# Mutations in a nanobody designed against a Hydrogenovibrio RelE/ParE family toxin

The target was a RelE/ParE family toxin from a type II toxin-antitoxin system of Hydrogenovibrio, or possibly one domain of that protein.

Target sequence: MLINYSDRAVQDLEKIFAYIARDQKSHAKTFLNNLKNKIELLALFPDMGVECRRKQIPIDGRLLIYEDYLIFYRARGGNILILRVLHASVNIRAWSSIT

Starting nanobody (VHH, 126 residues): EVQLVESGGGLVQAGDSLRLSCTASGRTSGTLVFAWFRQAPGKEREFVSVIDLSKDITDYADSVRGRFSISADSAKNTVYLQMNSLKPEDTAVYYCAVRVVRRGGGSLRRARGAHWGQGTQVTVSS

Here is the predicted structure of the unmutated complex.
């Protein structure tokens, strides 16, 4: 089982951490720890997320919701690639920035 | 080797409740992560709920969130799925699955392939 993050996913997480930490640094640490645990569950059961095409989202992959965030990922052969982690308010129809 | 026995399915009316159970038996050398999936006729199998006993973490598919509740009795190696406010669209064969996660250093834990139960039918009539 391997979990990999795209360069953009890493940048997404850094921005989320910085955003939450402006008010409460301990809350940002808790959020990332909980998100990490959720992603580890996803690696155990890759079908937890819904295929993006079933949500009319033009991304080749799956989507898992965590709080107000969307985790976009692909699963193949027991390996997970985290594509993006975006706030639910982001306009994903500008998807060229997601890949 | 882990074996799973599901029970609790049946025929009920919309708005009713059911409680499914899944008991794991056999030898394990790690911690257990249980999931429920379901498959309606002519549809792909879909995720319902998951519980990680070691981290006290649960999750649910959006379609069941707020209506279904997953819990565990570690003394009995049993997980439960409490299904409230059932709808006809909940009609499916419900499968329990488990993965054994071996203890290891750091955040990288080795996991064996999932073990699946044979399924229990839930039918919700209007």
């Amino acid at each position: 089982m391997l979990i990999n993050y795209s360069d953009r996913a890493v940048q997404d997480l850094e921005k989320i951490f910085a955003y939450i930490a402006r008010d409460q640094k301990s809350h940002a640490k808790t959020f990332l720890n909980n998100l990490k645990n959720k992603i580890e569950l996803l690696a155990l059961f890759p079908d937890m997320g819904v295929e993006c095409r079933r949500k009319q989202i033009p991304i080749d992959g799956r989507l898992l919701i965590y709080e107000d965030y969307l985790i976009f990922y692909r699963a193949r052969g027991g390996n997970i690639l985290i594509l993006r982690v975006l706030h639910a308010s982001v306009n994903i129809r500008a998807w060229s920035s997601i890949t | 080797e882990v074996q799973l026995v599901e029970s609790g399915g049946g025929l009920v009316q919309a708005g009713d409740s059911l409680r499914l159970s899944c008991t794991a038996s056999g030898r394990t050398s790690g911690t257990l992560v249980f999931a429920w999936f379901r498959q309606a006729p002519g549809k792909e199998r879909e995720f319902v709920s998951v519980i990680d006993l070691s981290k006290d973490i649960t999750d649910y598919a959006d379609s069941v969130r707020g209506r279904f509740s997953i819990s565990a009795d570690s003394a009995k190696n049993t997980v439960y799925l409490q299904m409230n406010s059932l709808k006809p669209e909940d009609t499916a064969v419900y499968y329990c699955a488990v993965r054994v996660v071996r203890r290891g250093g750091g955040s990288l834990r080795r996991a064996r392939g999932a073990h699946w139960g044979q399924g229990t039918q839930v039918t919700v009539s209007s």

The site lay mainly along a target helix and the following loop, where hydrophobic L41, L44, F45 and M48 were bordered by polar N37, K38, E40 and D47. All structures and binding outcomes described here were computed, and none was measured. Numbering is sequential along each chain and follows no antibody scheme. Every mutation was made in the binder, and each mutant was compared with the parent sequence, meaning the best design up to that point.

## A111E

Binder A111, in CDR3, only grazed target L44. When A111E was introduced, the predicted verdict for binding was essentially no change, and the parent sequence was kept.

The glutamate found no lasting partner, suggesting a peripheral position that could tolerate a charge. Binder D52 lost its contact with target L41, and binder K55 its hydrogen bond to target N37, at no evident cost.

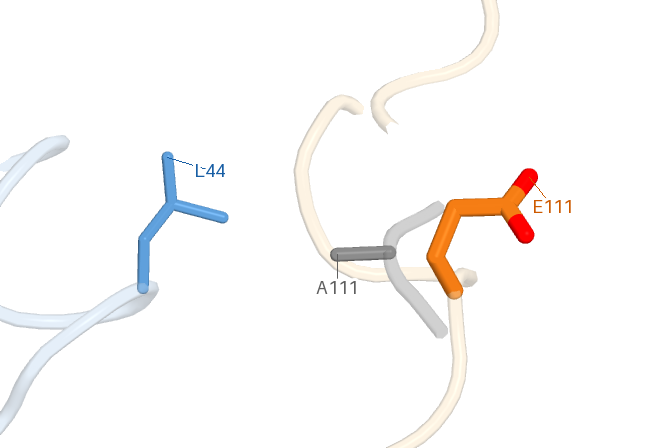
A111E near target L44, with the old side chain in gray, the new one in orange and the target residue in blue. Each close-up shows one of several predicted models, with close polar atoms joined by dashes; the discussion ignores those that don't recur across predictions.

## V33P/D52T/I57V/V98L

V33 in CDR1 rested against target L44 and F45. In CDR2, D52 contacted target L41, and I57 contacted target N37 and L41. V98 in CDR3 brushed target F45. With V33P/D52T/I57V/V98L engineered in, the target was predicted to find the binder a far looser partner.

No reliable complex was obtained. Proline may have distorted the backbone beside the hydrophobic patch, but its effect was not isolated.

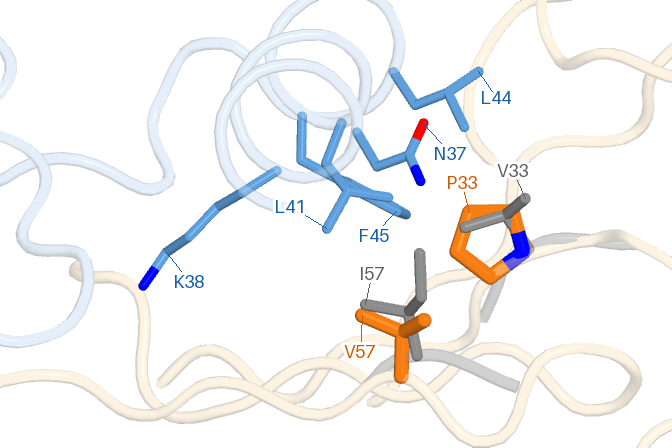
V33P and I57V with target N37, K38, L41, L44 and F45.

## T58S/V98I/V101A

T58 in CDR2 made a backbone hydrogen bond to target K38. In CDR3, V98 lightly touched target F45, and V101 lay against target L44. Swapped into the parent sequence, T58S/V98I/V101A impaired predicted binding.

Binder S58 and I98 preserved the earlier contacts, whereas A101 no longer reached the target steadily. Binder V50 and D52 also lost target L41, and binder K55 lost its hydrogen bond to target N37. Reduced hydrophobic coverage was a plausible cause, although no single mutation could be blamed.

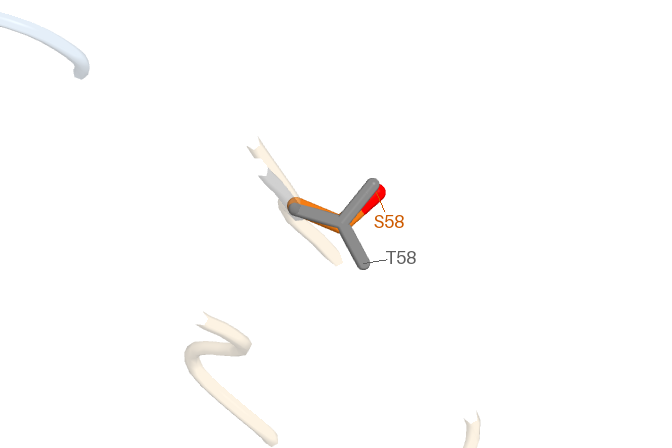
T58S, with no target residue close enough to be drawn.

## V33E

V33E placed an acid at the CDR1 position that contacted target L44 and F45. On its introduction, the computed verdict for binding was severe impairment.

The mutant could not be placed on the target with confidence. Burying a carboxylate against leucine and phenylalanine would strip it of water without supplying a polar partner, which probably explained the loss.

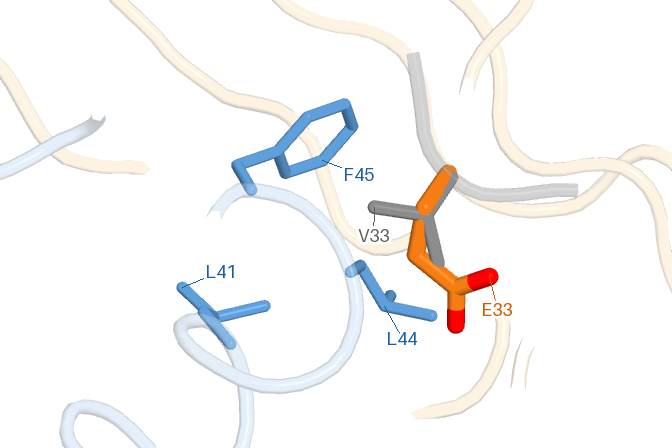
V33E with target L41, L44 and F45.

## V33L/V50F/I57V

Binder V33 covered target L44 and F45, V50 in CDR2 met target L41, F45 and M48, and binder I57 met target N37 and L41. Engineering in V33L/V50F/I57V gave the target a much looser predicted partner.

No dependable binding geometry emerged. All three residues remained hydrophobic, so crowding by the larger leucine and phenylalanine was a reasonable inference.

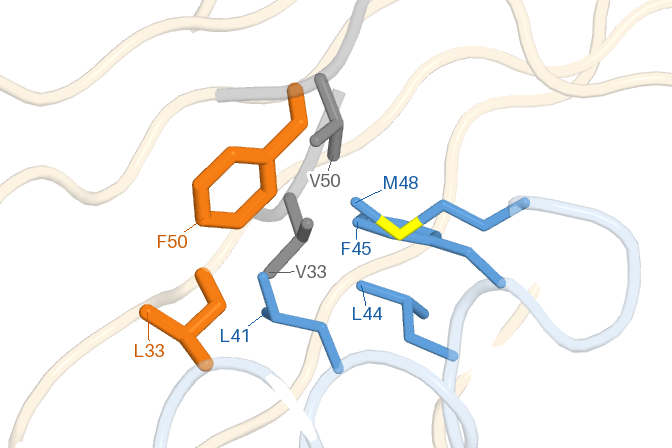
V50F and V33L with target L41, L44, F45 and M48.

## V33L

V33L alone added one carbon to the side chain facing target L44 and F45. Placed in the parent sequence, it sharply impaired modelled binding.

Again the complex was uncertain. This mutation could by itself have accounted for the preceding result. Together with V33E, it suggested that the position needed the compact, β-branched shape of valine as well as its hydrophobicity.

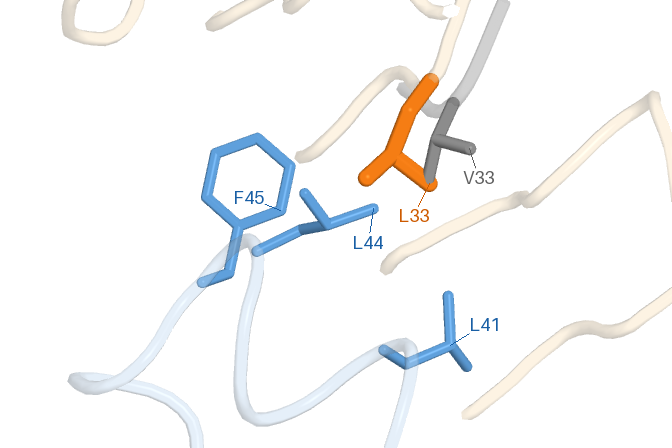
V33L with target L41, L44 and F45.

## A35R

The methyl group of A35, in CDR1, sat against target F45. When A35R was introduced, the predicted verdict was a large impairment of binding.

No trustworthy arrangement of the chains was found. A long, charged arginine probably could not fit the space between the binder backbone and the target's aromatic ring.

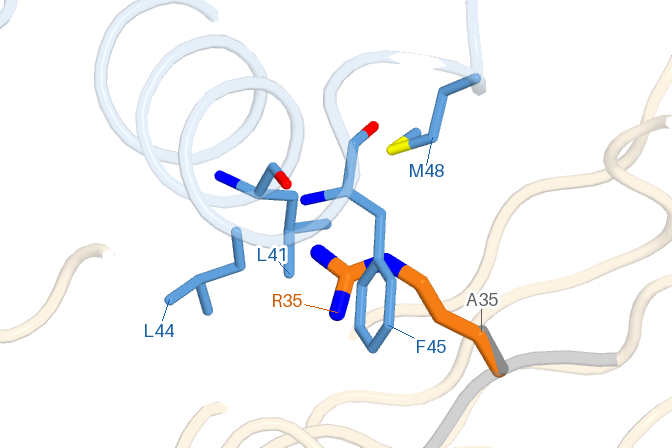
A35R laid onto the pose of the parent sequence, with target L41, L44, F45 and M48.

## V101L

V101 in CDR3 contacted target L44. With V101L engineered in, the target was expected to find the binder a largely unchanged partner, and the mutation was not carried forward.

Leucine kept the contact with target L44, although binder K55 lost its hydrogen bond to target N37. This loop position apparently had more room than binder position 33.

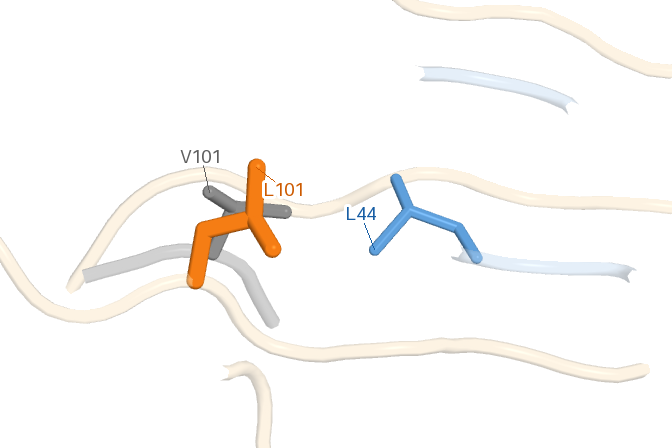
V101L with target L44.

## S107T

S107 in CDR3 had no persistent contact with the target. Swapped in, S107T boosted predicted binding, and the mutant became the parent sequence.

The threonine only skimmed target K36 and E40, but its neighbours engaged. Binder R103 formed a salt bridge with target E40, and binder L108 packed against that glutamate and made a backbone hydrogen bond to it. Binder D52 loosened from target L41. The β-branched threonine may have biased the loop toward a conformation lying along the target helix.

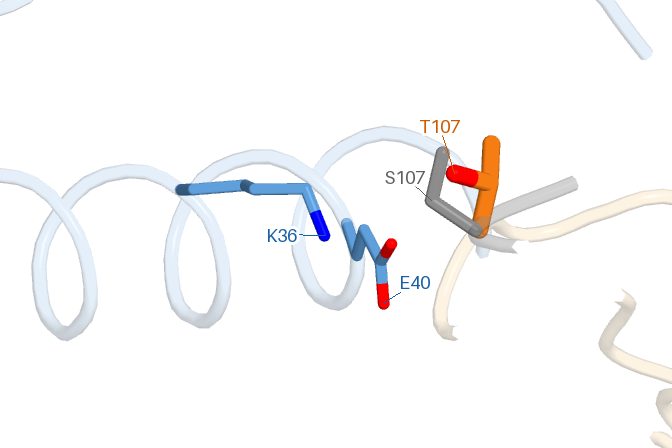
S107T with target K36 and E40.

## S54D/R99Y/G106F/T107S

S54 in CDR2 had no stable contact. In CDR3, R99 lay on target L44 and F45 and hydrogen-bonded to the L44 backbone, G106 made a backbone hydrogen bond to target K36, and T107 grazed target K36 and E40. For S54D/R99Y/G106F/T107S, the computed verdict was greatly impaired binding.

Binder Y99 retained only the packing against target L44, and the other three new residues made no steady contact. The binder also lost its K55 hydrogen bond, V101 packing and R103 salt bridge. New contacts from binder E46 to target R54 and from binder A114 to target F45 did not compensate. The mutations probably disturbed CDR3 jointly.

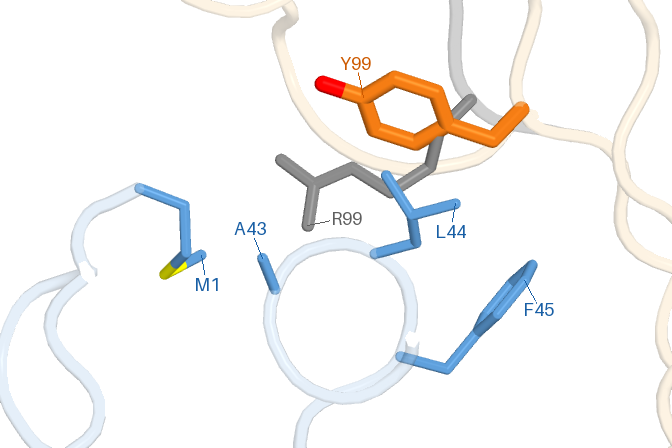
R99Y with target M1, A43, L44 and F45.

## F34Y/D52F/A97V/V98P

A97 in CDR3 packed against target F45, which F34 in CDR1 and V98 in CDR3 touched only lightly. Binder D52 brushed target L41. Carrying F34Y/D52F/A97V/V98P, the binder was predicted to be a far looser partner.

Its placement was too uncertain to assign contacts. Valine may have crowded target F45, or proline may have disrupted the strand leading into CDR3.

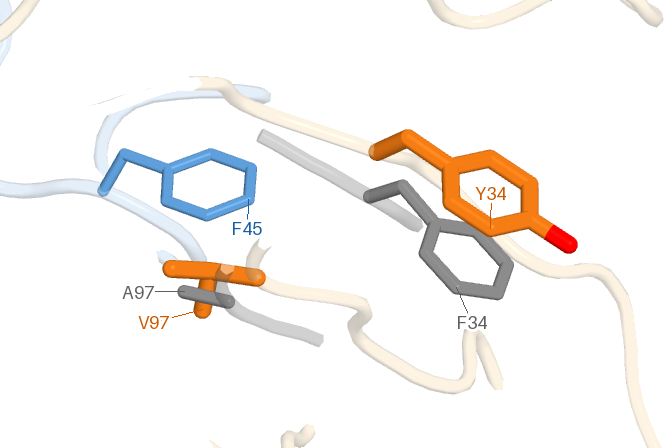
A97V and F34Y with target F45.

## K55E

Binder K55, in CDR2, packed against and hydrogen-bonded to target N37 and formed a salt bridge with target E40. Substituted into the parent sequence, K55E impaired modelled binding.

The glutamate kept only a marginal contact with target N37, and binder L108 lost its backbone hydrogen bond to target E40. Repulsion between the two acids was the likely cause.

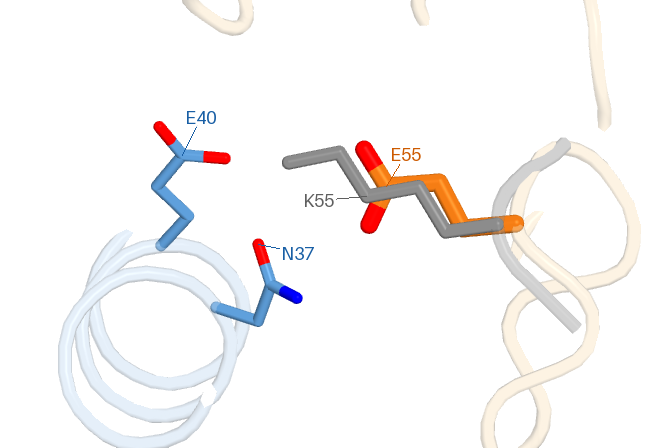
K55E with target N37 and E40.

## A35L/V98R/G106L

Binder A35 rested on target F45, binder V98 skimmed the same residue, and binder G106 made a backbone hydrogen bond to target K36. When A35L/V98R/G106L was introduced, the predicted verdict for binding was severe impairment.

The chains adopted no reliable arrangement. As with A35R, a larger residue at binder position 35 may have left too little room for target F45, although either CDR3 mutation could also have been responsible.

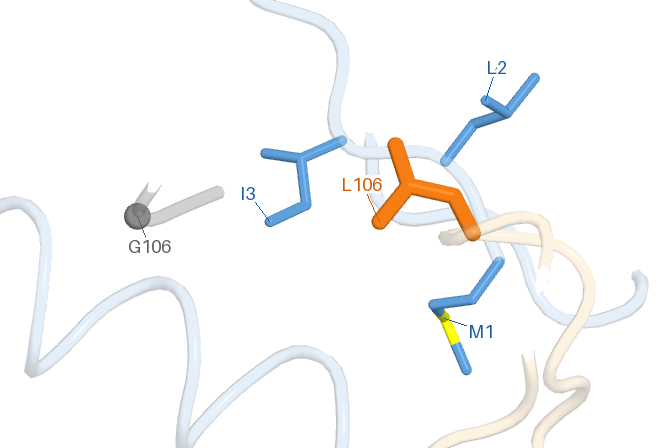
G106L laid onto the pose of the parent sequence, with target M1, L2 and I3.

## K55N

K55N replaced the binder lysine that engaged target N37 and E40 with a short, neutral amide. The target was predicted to find this mutant an essentially unchanged partner, and the parent sequence was retained.

The asparagine made no lasting contact. The lysine's interactions therefore appeared dispensable, which suggested that K55E had suffered mainly from its negative charge.

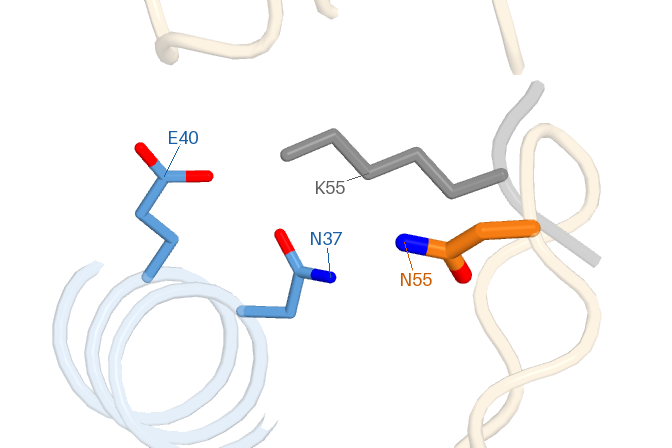
K55N with target N37 and E40.

## K55R/R99H/R110P/R112G

Binder K55 engaged target N37 and E40, while binder R99 covered target L44 and F45 and hydrogen-bonded to the L44 backbone. R110 and R112 in CDR3 had no stable contacts. Swapped in, K55R/R99H/R110P/R112G boosted computed binding, and this mutant became the parent sequence.

Binder R55 kept the lysine's interactions and added a hydrogen bond to the backbone of target N37. Binder H99 preserved the arginine's contacts, P110 settled against target L44, and G112 remained unengaged. Three contacts lapsed: binder V33 with target F45, binder V50 with target M48, and binder R103 with target E40. The added hydrogen bond and the rigid, nonpolar proline may both have helped, but neither was tested alone.

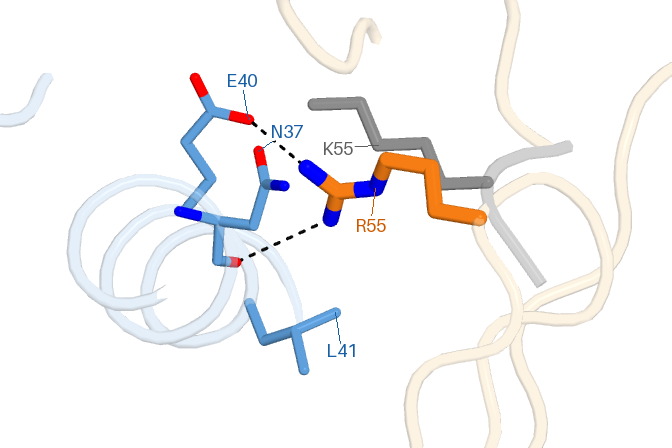
K55R with target N37, E40 and L41.

## R103Y/G104V/A111L

R103, G104 and A111, all in CDR3, had no persistent target contacts in the parent sequence. When R103Y/G104V/A111L was introduced, the predicted verdict for binding was improvement, and all three mutations were carried forward.

None of the new residues touched the target steadily, so their own contacts did not explain the gain. Elsewhere, binder framework residues E46 and D62 formed salt bridges with target R54 and target K55, respectively, and binder L108 regained its backbone hydrogen bond to target E40. An indirect effect on loop shape or binder orientation was possible.

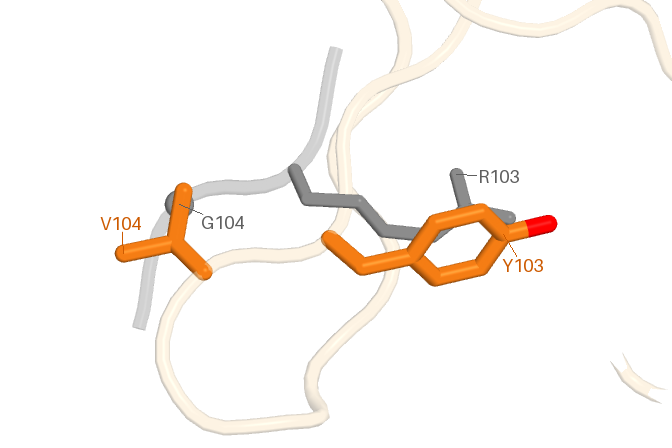
R103Y and G104V, with no target residue close enough to be drawn.

## R55Y/D59S/G106I

Binder R55 hydrogen-bonded to target N37 and paired with target E40. D59 in CDR2 formed a salt bridge with target K38, and binder G106 brushed target K36, N37 and E40. With R55Y/D59S/G106I engineered in, the target was expected to find the binder a far looser partner, and the parent sequence was kept.

Binder Y55 retained only packing against target N37, binder S59 grazed target K38, M48 and L64, and binder I106 lay against target K36. Both CDR2 salt bridges disappeared, as did that between binder E46 and target R54. Their combined loss probably outweighed the new packing.

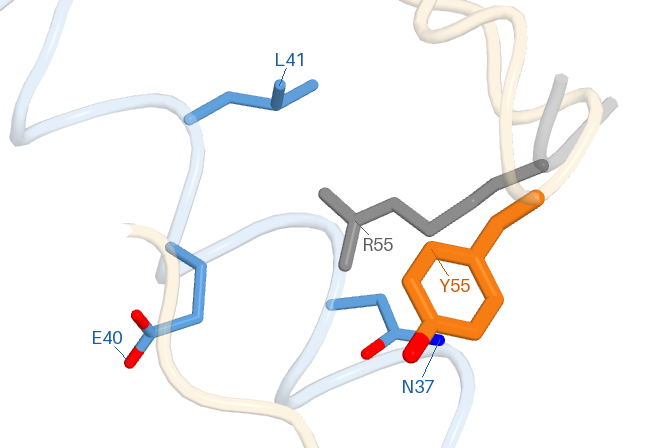
R55Y with target N37, E40 and L41.

## The final design and the target's preferences

The best design carried K55R/R99H/R103Y/G104V/S107T/R110P/A111L/R112G. It was predicted to bind far better than the starting nanobody, and its interface was modelled with confidence.

Final sequence: EVQLVESGGGLVQAGDSLRLSCTASGRTSGTLVFAWFRQAPGKEREFVSVIDLSRDITDYADSVRGRFSISADSAKNTVYLQMNSLKPEDTAVYYCAVHVVRYVGGTLRPLGGAHWGQGTQVTVSS

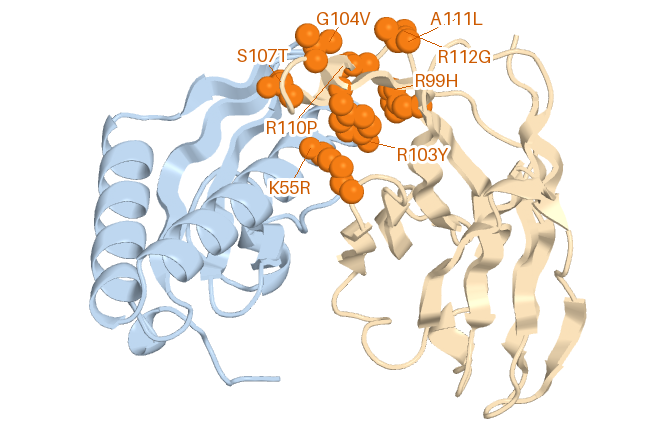
The final complex, with the target in pale blue, the binder in pale orange and the side chains that differ from the start as orange spheres.

The predictions favored a close hydrophobic fit over target L41, L44, F45 and M48, supplied by compact binder V33, A35, V50 and A97 and aromatic framework residues F37 and F47. Target L44 was further enclosed by nonpolar binder V101, L108 and P110, with leucine also tolerated at position 101. At binder position 99, histidine or arginine provided both packing and a hydrogen bond to the target backbone.

Around this patch, the predictions favored complementary charges: binder R55 facing target N37 and E40, and binder D59, E46 and D62 facing target K38, R54 and K55, respectively. A neutral amide was tolerated at binder position 55, but an acid was not. Added bulk or charge at binder positions 33 and 35 was strongly disfavored, as was every combination that enlarged binder G106. Each predicted gain included a mutation at a CDR3 position that had previously made no steady contact, while leaving the compact core residues unchanged.